The target was the Coenzyme Q-binding protein COQ10 START domain-containing protein from Pseudomonadota.

Target sequence: MARTIIEAERVLPYAPEDLCRLVGDVRVYPEFVPFLKRMRIIKEEPREHGGWQGVAEADVGWQAIKVTFATSVRCEPAKGEVEVALVKGPLHSLNNRWWFRPHEGGGAHVRYWIAYEFKNPLLQGAISANKDKLASKIMEAFEREAKRRLA

Starting nanobody, numbered sequentially along its chain: QVQLVESGGGVVQTGDSLMLSCTVSGHPFSLSMAGWFRQTPRKQREFVAAISSSGGTTIYGNSVKGRFTVSRDNAKNMVYLRMNSLKPEDTAVYFCAVPDVSSGDKPPPDGEVYWGQGTQVTVSS

The predicted pose of the binder on its target:
């Protein structure tokens, strides 16, 4: 089966670096990200401007579907970028990127991109059939958390 | 040995209904999700529907949502696909599928799917 791609954009009234740090703070994701049950940091290396890089392992559950996978994470607030790539899991591929750019008039233009292909085509099909709903729930969770932490 | 046998395909007219069945043997079916795919000669296999092990959750591809219903009978090791309001675009070979599972709670890391042989559905204008 082919890779599934999801894209989304938002304009939010917060600084690009602050949003980048928020998105890069994966250890707290189980507190507010839907479907994410557990996050464990395997490796963590600090970077400038409150960034970091390392490896995280996630347990994700959606209805009867449960998946565990590990990803590399690179958070660079100075560049307004977060990059995520698959290290290990039941996928052929997983890549995710976030961009945070200054928006004229203040705040940030936020762009989200994710591409994935599960090894199990039944799993790939079931998750991809609900991709827009899942994407909306995830973005809404981040918007709520940004308001809570940065407002 | 895991076997999936689809049945119920045929030639029907636009707007008709049809019900497909799939019998699953040699598999812990009642502990596993199941689903349906379809394929035309020139395209990749397209996801049609999936159903949880209990039957409590159903998921549909966008092109069939509202028209197709997936169901299961765990006592008979069967999964069904009721297809209503059929269109020429629904013409395809339909396959049922179950994952290769050892426990039924988690997919294996390199999980595979078992496929049936397929049943042809042809929808005439």
């Amino acid at each position: 089966m082919a890779r599934t791609i999801i894209e989304a954009e938002r304009v939010l009234p917060y600084a690009p670096e602050d949003l980048c740090r928020l998105v890069g703070d994966v250890r707290v994701y189980p507190e507010f990200v839907p479907f994410l049950k557990r996050m464990r940091i395997i490796k963590e290396e600090p970077r400038e401007h409150g960034g970091w890089q390392g490896v995280a392992e996630a347990d994700v559950g959606w209805q009867a579907i449960k998946v565990t996978f590990a990803t590399s994470v690179r958070c660079e607030p100075a560049k307004g970028e977060v990059e995520v790539a698959l290290v290990k899991g039941p996928l052929h591929s997983l890549n995710n990127r976030w961009w945070f750019r200054p928006h004229e008039g203040g705040g940030a233009h936020v762009r989200y991109w994710i591409a994935y292909e599960f090894k199990n085509p039944l799993l790939q099909g079931a998750i991809s059939a609900n991709k827009d709903k899942l994407a909306s729930k995830i973005m809404e969770a981040f918007e709520r958390e940004a308001k809570r932490r940065l407002a | 040995q895991v076997q999936l046998v689809e049945s119920g395909g045929g030639v029907v007219q636009t707007g008709d209904s049809l019900m497909l069945s799939c019998t699953v043997s040699g598999h812990p079916f009642s502990l596993s999700m199941a689903g349906w795919f379809r394929q035309t000669p020139r395209k990749q296999r397209e996801f049609v529907a999936a159903i949880s092990s209990s039957g409590g959750t159903t998921i549909y591809g966008n092109s069939v949502k509202g028209r197709f219903t997936v169901s299961r009978d765990n006592a008979k090791n069967m999964v069904y696909l009721r297809m209503n309001s059929l269109k020429p675009e629904d013409t395809a070979v339909y396959f049922c599928a179950v994952p290769d599972v050892s426990s039924g709670d988690k997919p294996p890391p390199d999980g595979e799917v078992y496929w049936g042989q397929g049943t042809q559905v042809t929808v005439s204008s």

The structures and binding effects described here, however plausible, were all computed rather than measured.

The first round tried K106V, in the binder's CDR3, and I'd call it a predicted loser for binding the target. Neither the long, charged lysine nor the short, hydrophobic valine kept a lasting hold on any target residue, so the contacts did not explain the loss. The starting design remained the baseline.

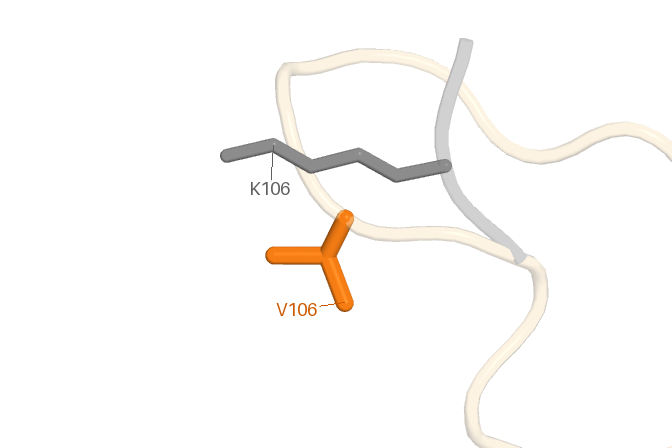
K106V, with no target residue near enough to draw; close-ups show the old side chain in gray, the new one in orange and target residues in blue. Throughout, dashed lines are the polar contacts of just the one model drawn; only those that persist from model to model count as bonds in the text.

In round two, A50N in CDR2 made predicted binding weaker. Ala50 had grazed the target's Leu122 and Ala126. Asn50 grazed those and Ile65 too, while the binder's Met33 picked up the target's Leu123. These neighbors were all nonpolar, so the amide may have given up water without finding a hydrogen-bonding partner in return.

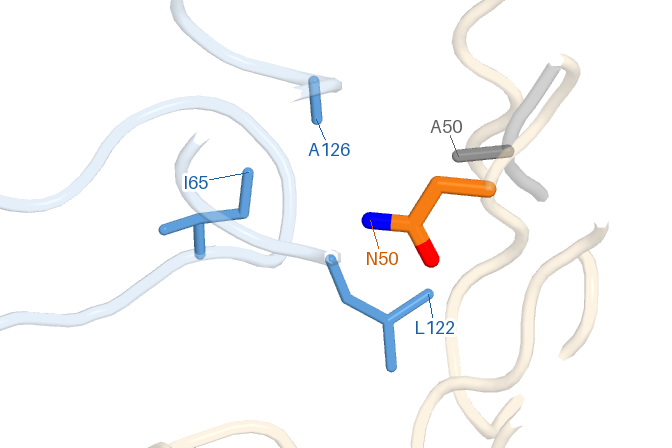
A50N beside the target's Ile65, Leu122 and Ala126.

With G111D/V113N, both in CDR3, the modelled complex of round three seemed more loosely bound. Gly111 had brushed the target's Lys119 and Asn120, whereas Asp111 made no lasting contact. Val113 had rested against Pro121 and Leu122, at the start of a target helix, and Asn113 kept only Pro121. Lost hydrophobic contact or lost glycine flexibility could have mattered, but the paired changes could not be separated.

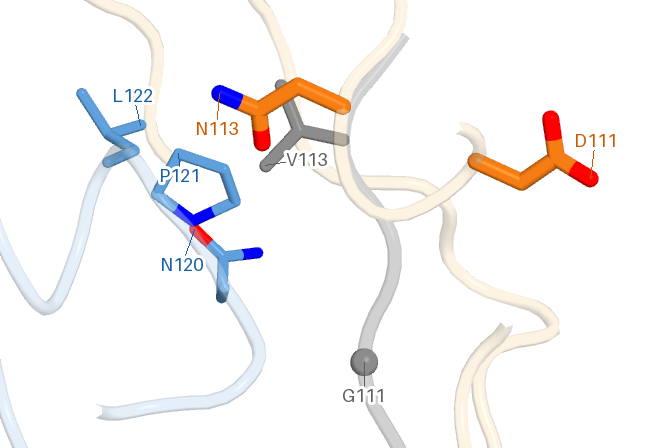
G111D/V113N near the target's Asn120, Pro121 and Leu122.

Round four brought I59Y, in CDR2, which I'd call a predicted winner for binding the target. Ile59 had lain between Trp62, on a target strand, and Ala126, on the helix. Tyr59 kept both, added Ile65 and formed a hydrogen bond to the backbone of the target's Ala64. Tyrosine probably suited this spot because it offered a broad ring for the hydrophobic surface and a hydroxyl for the backbone beside it. This design became the baseline.

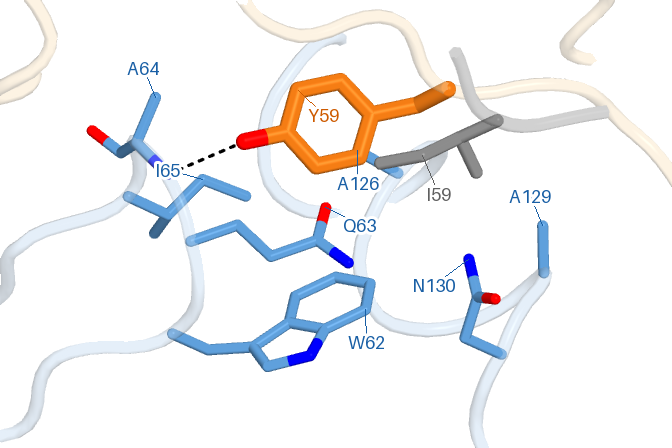
I59Y among the target's Trp62, Ala64, Ile65 and Ala126.

V113D, in round five, left predicted binding about the same. In the new baseline, Val113 leaned only on the target's Pro121, and Asp113 did likewise, while the binder's Asp110 gained a salt bridge to the target's Lys119. Tolerance of a charge suggested that position 113 was partly exposed to water, and that polarity there need not have caused the loss in round three. The baseline kept valine.

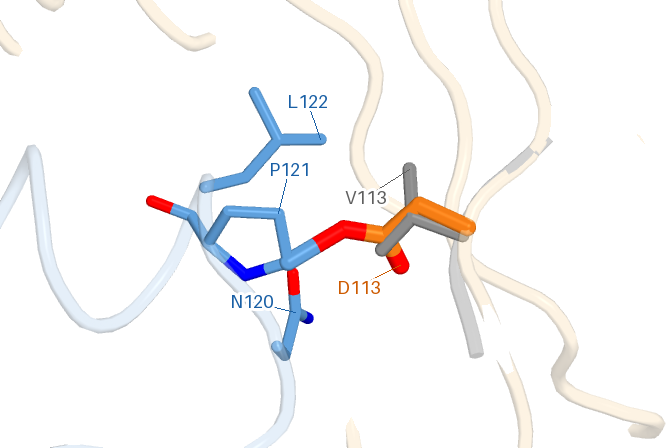
V113D next to the target's Asn120, Pro121 and Leu122.

With T57V/Y59L in CDR2, round six gave a modelled complex that seemed more loosely bound. Val57 met the target's Gln63 and Ala64 just as the similarly shaped threonine had. Leu59 held on to Trp62 and Ala126 but lost Ile65 and the hydrogen bond to Ala64. A new bond from the binder's Asn62 to the backbone of the target's Ala129 apparently did not compensate. Losing tyrosine was the likelier cause, though it was not tested alone.

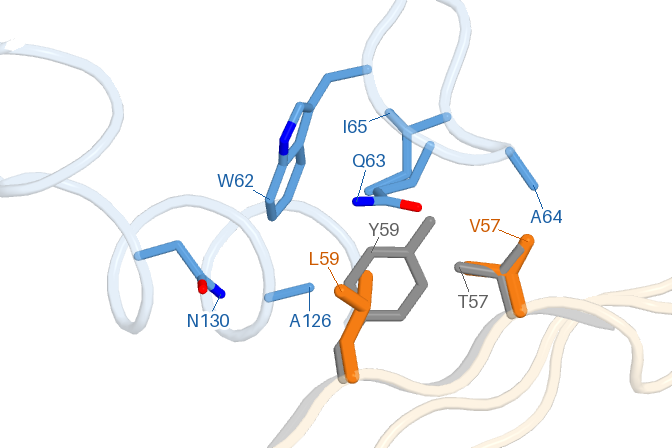
T57V/Y59L facing the target's Trp62, Gln63, Ala64, Ile65 and Ala126.

Round seven tested G35S, in CDR1, and I'd call it a heavy loser for predicted binding. Gly35 had lightly touched the target's Leu122, and with serine the binder could no longer be placed reliably on the target. Glycine has no side chain, so its value may have been the room it left for that leucine.

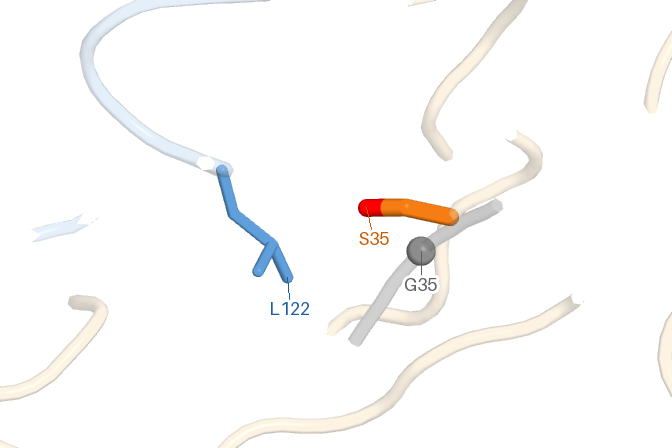
G35S beside the target's Leu122.

G35P, in round eight, made predicted binding much weaker. Again the light touch between Gly35 and the target's Leu122 gave way to a complex with no trustworthy arrangement. Proline could have crowded the same space, and because it restricts the backbone and lacks an amide hydrogen, it may also have disturbed the nanobody's own fold.

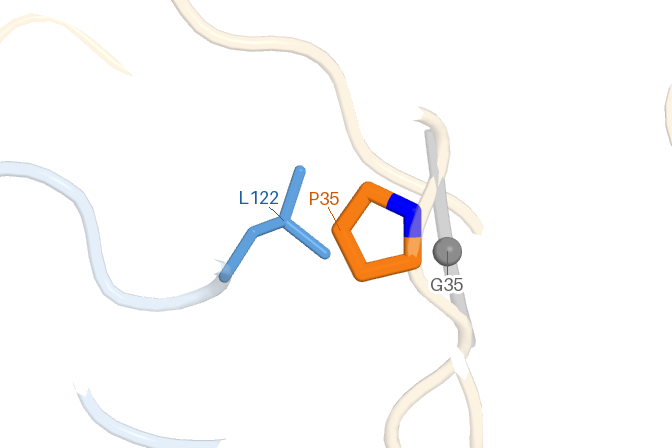
G35P and the target's Leu122, with the variant overlaid on the baseline's pose.

With D110N in CDR3, the modelled complex of round nine seemed just as tightly bound. Asp110 had no persistent partner in this baseline, and Asn110 only skimmed the target's Lys119. Since removing the charge made little difference, the salt bridge seen in some other designs was probably dispensable. The baseline kept aspartate.

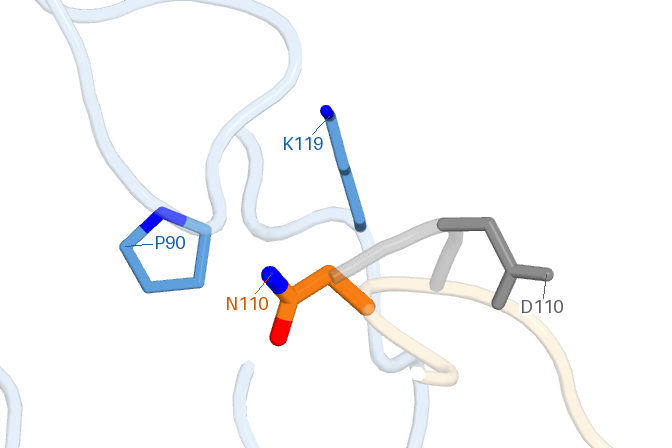
D110N near the target's Pro90 and Lys119.

Round ten combined K106D/V113I in CDR3, a pair I'd call neutral for predicted binding. Position 106 stayed clear of the target despite its reversed charge. Ile113, one carbon larger than valine, reached the target's Leu122 as well as Pro121. The extra contact brought no net gain, although opposing effects of the two changes could not be excluded. Neither was carried forward.

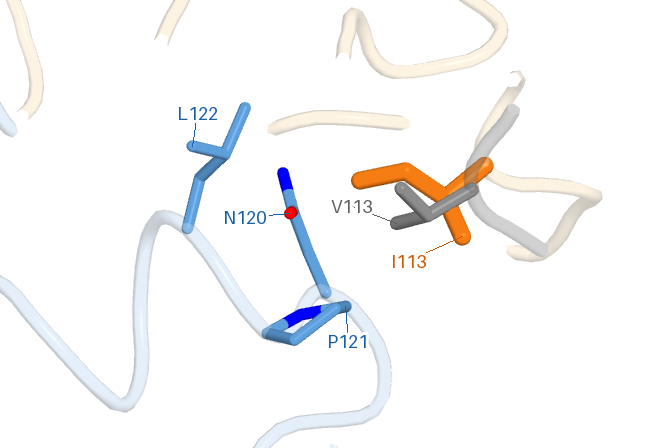
V113I against the target's Asn120, Pro121 and Leu122.

In round eleven, G35H/G111W made predicted binding far weaker. Gly35 in CDR1 had grazed the target's Leu122, and Gly111 in CDR3 its Lys119 and Pro121. With rings at both positions, no dependable binding arrangement emerged. The earlier results at 35 suggested that histidine alone could have done this, so the effect of tryptophan remained unknown.

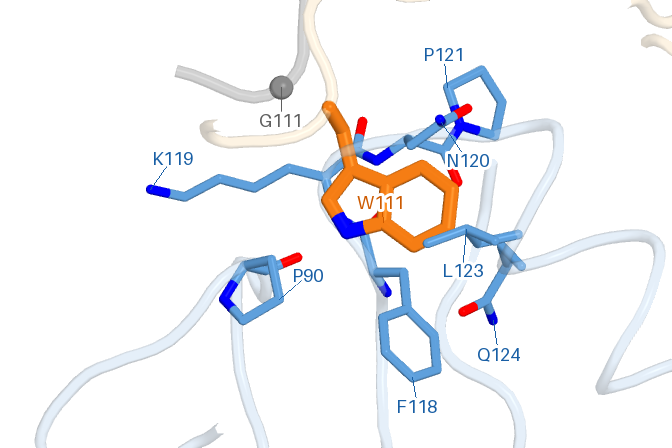
G111W near the target's Lys119, Asn120 and Pro121, with the variant overlaid on the baseline's pose.

With G35L/D105E, the modelled complex of round twelve seemed far more loosely bound. Asp105 in CDR3 had made no lasting contact, Gly35 had sat just within reach of the target's Leu122, and the variant's placement was too uncertain to interpret. Glutamate was a mild substitution, so suspicion fell on Leu35. Even a hydrophobic side chain, chemically well matched to the target's leucine, seemed not to fit.

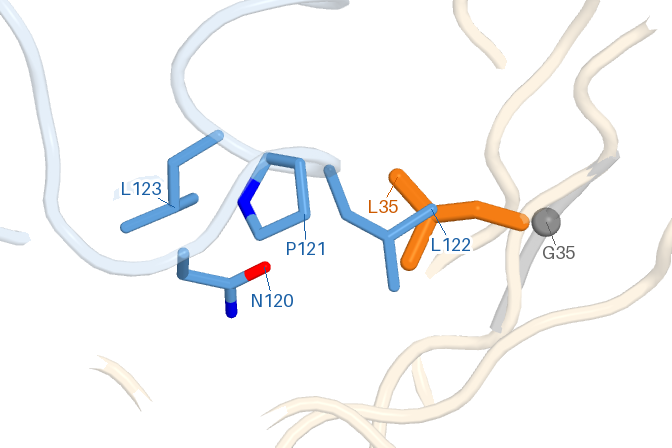
G35L by the target's Pro121, Leu122 and Leu123, with the variant overlaid on the baseline's pose.

Round thirteen tried M33Y, in CDR1, and I'd call it a predicted loser for binding the target. Met33 had nestled against the target's Leu122. Tyr33 instead lay against Ala64 and Ile65 and hydrogen-bonded to the backbone of both. Meanwhile the binder's Tyr59 lost its own bond to Ala64, Thr57 lost contact with that residue, and Phe47 lost the target's Ala129. The new tyrosine seemed to compete for a backbone already in use while abandoning the leucine that flexible methionine had covered.

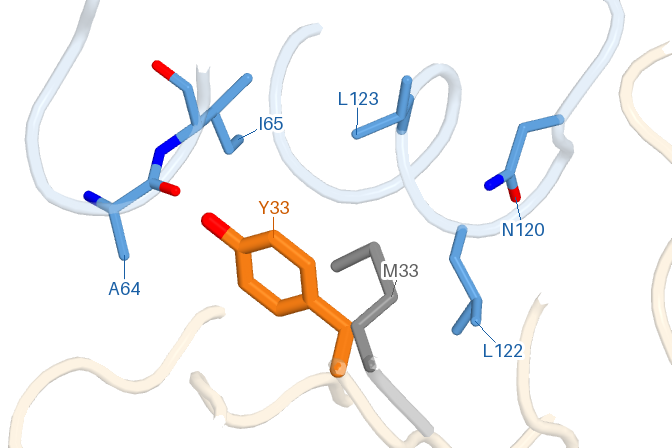
M33Y among the target's Ala64, Ile65, Leu122 and Leu123.

L31K/P99G, in round fourteen, made predicted binding stronger. Position 31 in CDR1 stayed off the target with either side chain, and Gly99 in CDR3 brushed the target's Asn120 and Leu122 as proline had. The differences lay elsewhere: the binder's Met33 gained Ile65 and Asp110 formed its salt bridge with Lys119, while Thr57 let go of Ala64. Glycine may have let CDR3 settle better, and lysine may have suited an exposed site, but neither could be credited alone. Both joined Tyr59 in the new baseline.

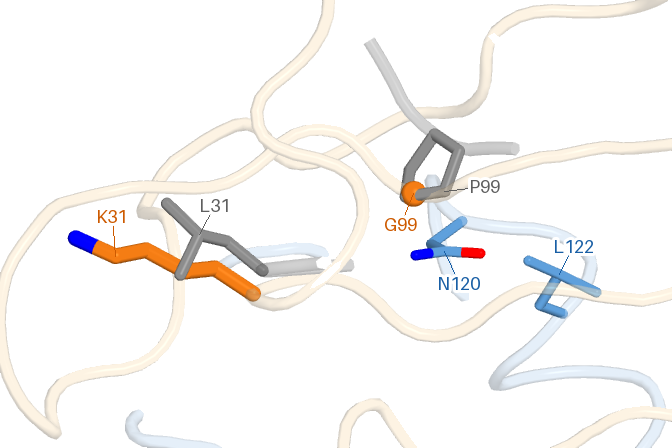
L31K/P99G with the target's Asn120 and Leu122.

With Y59L/P107D, the modelled complex of round fifteen seemed much more loosely bound. Leu59 again retained the target's Trp62 and Ala126 while giving up Ile65 and the hydrogen bond to Ala64. In CDR3, Pro107 had skimmed Lys66 and Val67 on a target strand, and Asp107 formed no lasting contact, even with that lysine. Losing proline's rigidity may have added to the cost of losing tyrosine.

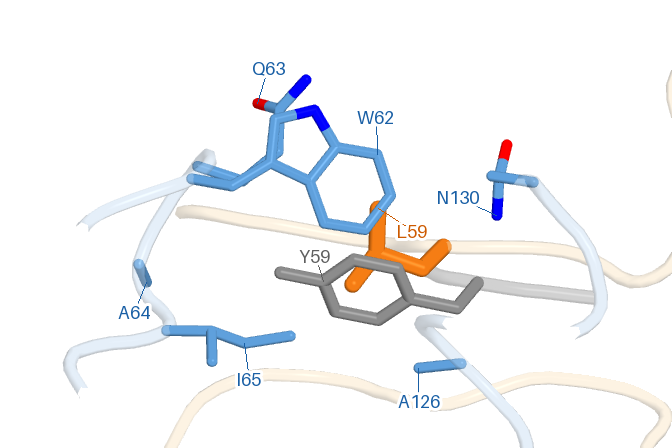
Y59L among the target's Trp62, Ala64, Ile65 and Ala126.

Round sixteen paired Y59I/V113L, which I'd call a heavy loser for predicted binding. Ile59 kept the target's Trp62, Ile65 and Ala126 but not the bond to Ala64. Val113 had touched Asn120, Pro121 and Leu122 in this baseline, and Leu113 lost Asn120. The binder also shifted on the target, its Asp100 gaining a backbone hydrogen bond to Asn120 and its Met33 losing Leu123. The result fitted the idea that hydrophobic contact at 59 could not replace tyrosine's hydrogen bond, though Leu113 may have shared the blame.

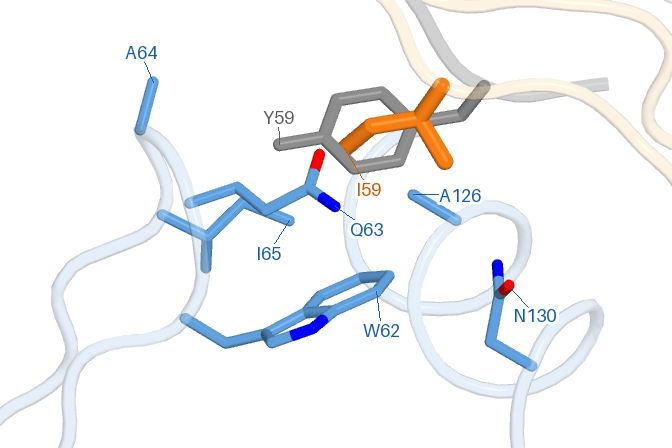
Y59I facing the target's Trp62, Ala64, Ile65 and Ala126.

In round seventeen, G99E/E112W in CDR3 made predicted binding much weaker. Gly99 had lightly touched the target's Asn120 and Leu122, and Glu112 had grazed Asn120. The variant had no credible docked position from which to read new contacts. A charge beside the target's leucine or a bulky ring beside its Asn120 could each have been responsible.

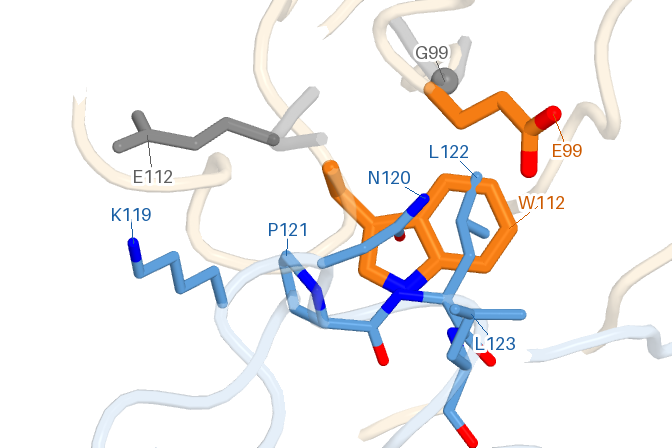
G99E/E112W near the target's Asn120, Pro121 and Leu122, with the variant overlaid on the baseline's pose.

With A97G, at the base of CDR3, the modelled complex of round eighteen seemed more loosely bound. Alanine and glycine both made only glancing contact with the target's Leu122, but the binder's Met33 lost Leu123. The alanine methyl may have supported the surrounding side chains or steadied the backbone, so making more room near Leu122 was not always helpful.

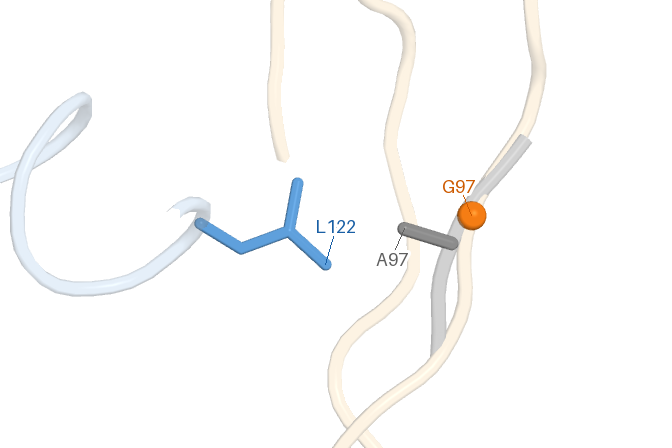
A97G beside the target's Leu122.

The best design overall was therefore the baseline from round fourteen, carrying L31K/I59Y/P99G. It had a confidently modelled interface and was predicted to bind far better than the starting nanobody.

Final sequence: QVQLVESGGGVVQTGDSLMLSCTVSGHPFSKSMAGWFRQTPRKQREFVAAISSSGGTTYYGNSVKGRFTVSRDNAKNMVYLRMNSLKPEDTAVYFCAVGDVSSGDKPPPDGEVYWGQGTQVTVSS

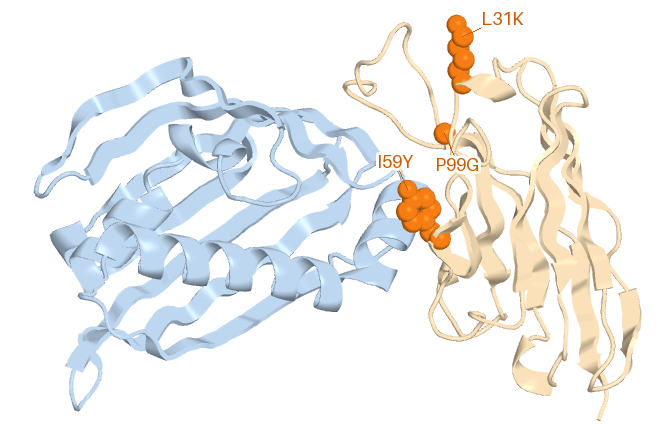
The whole final complex, with the target in pale blue, the binder in pale orange and the side chains that differ from the start as orange spheres.

Taken together, the predictions favored a hydrophobic cradle for the target helix that begins at Pro121. The binder's Met33, Phe37 and Val113 surrounded Leu122, while Phe37, Val113 and Trp115 covered Pro121, and Phe47 lay along Gly125, Ala126 and Ala129. Those three framework aromatics were never varied, so their importance was inferred from contacts alone. Close to Leu122, the preference was for flexible methionine at 33, alanine at 50 and 97, and above all glycine at 35.

On the neighboring stretch of the target, the predictions favored tyrosine at binder position 59, spanning Trp62, Ile65 and Ala126 and hydrogen-bonding to the Ala64 backbone, with Thr57 alongside at Gln63. They also favored Lys31 and Gly99 as a pair. Positions 110 and 113 were more forgiving, accepting asparagine and aspartate respectively. The things to avoid were any side chain at 35, an aliphatic replacement for Tyr59, a polar amide at 50, and a tyrosine at 33 that traded Leu122 for the backbone Tyr59 already held.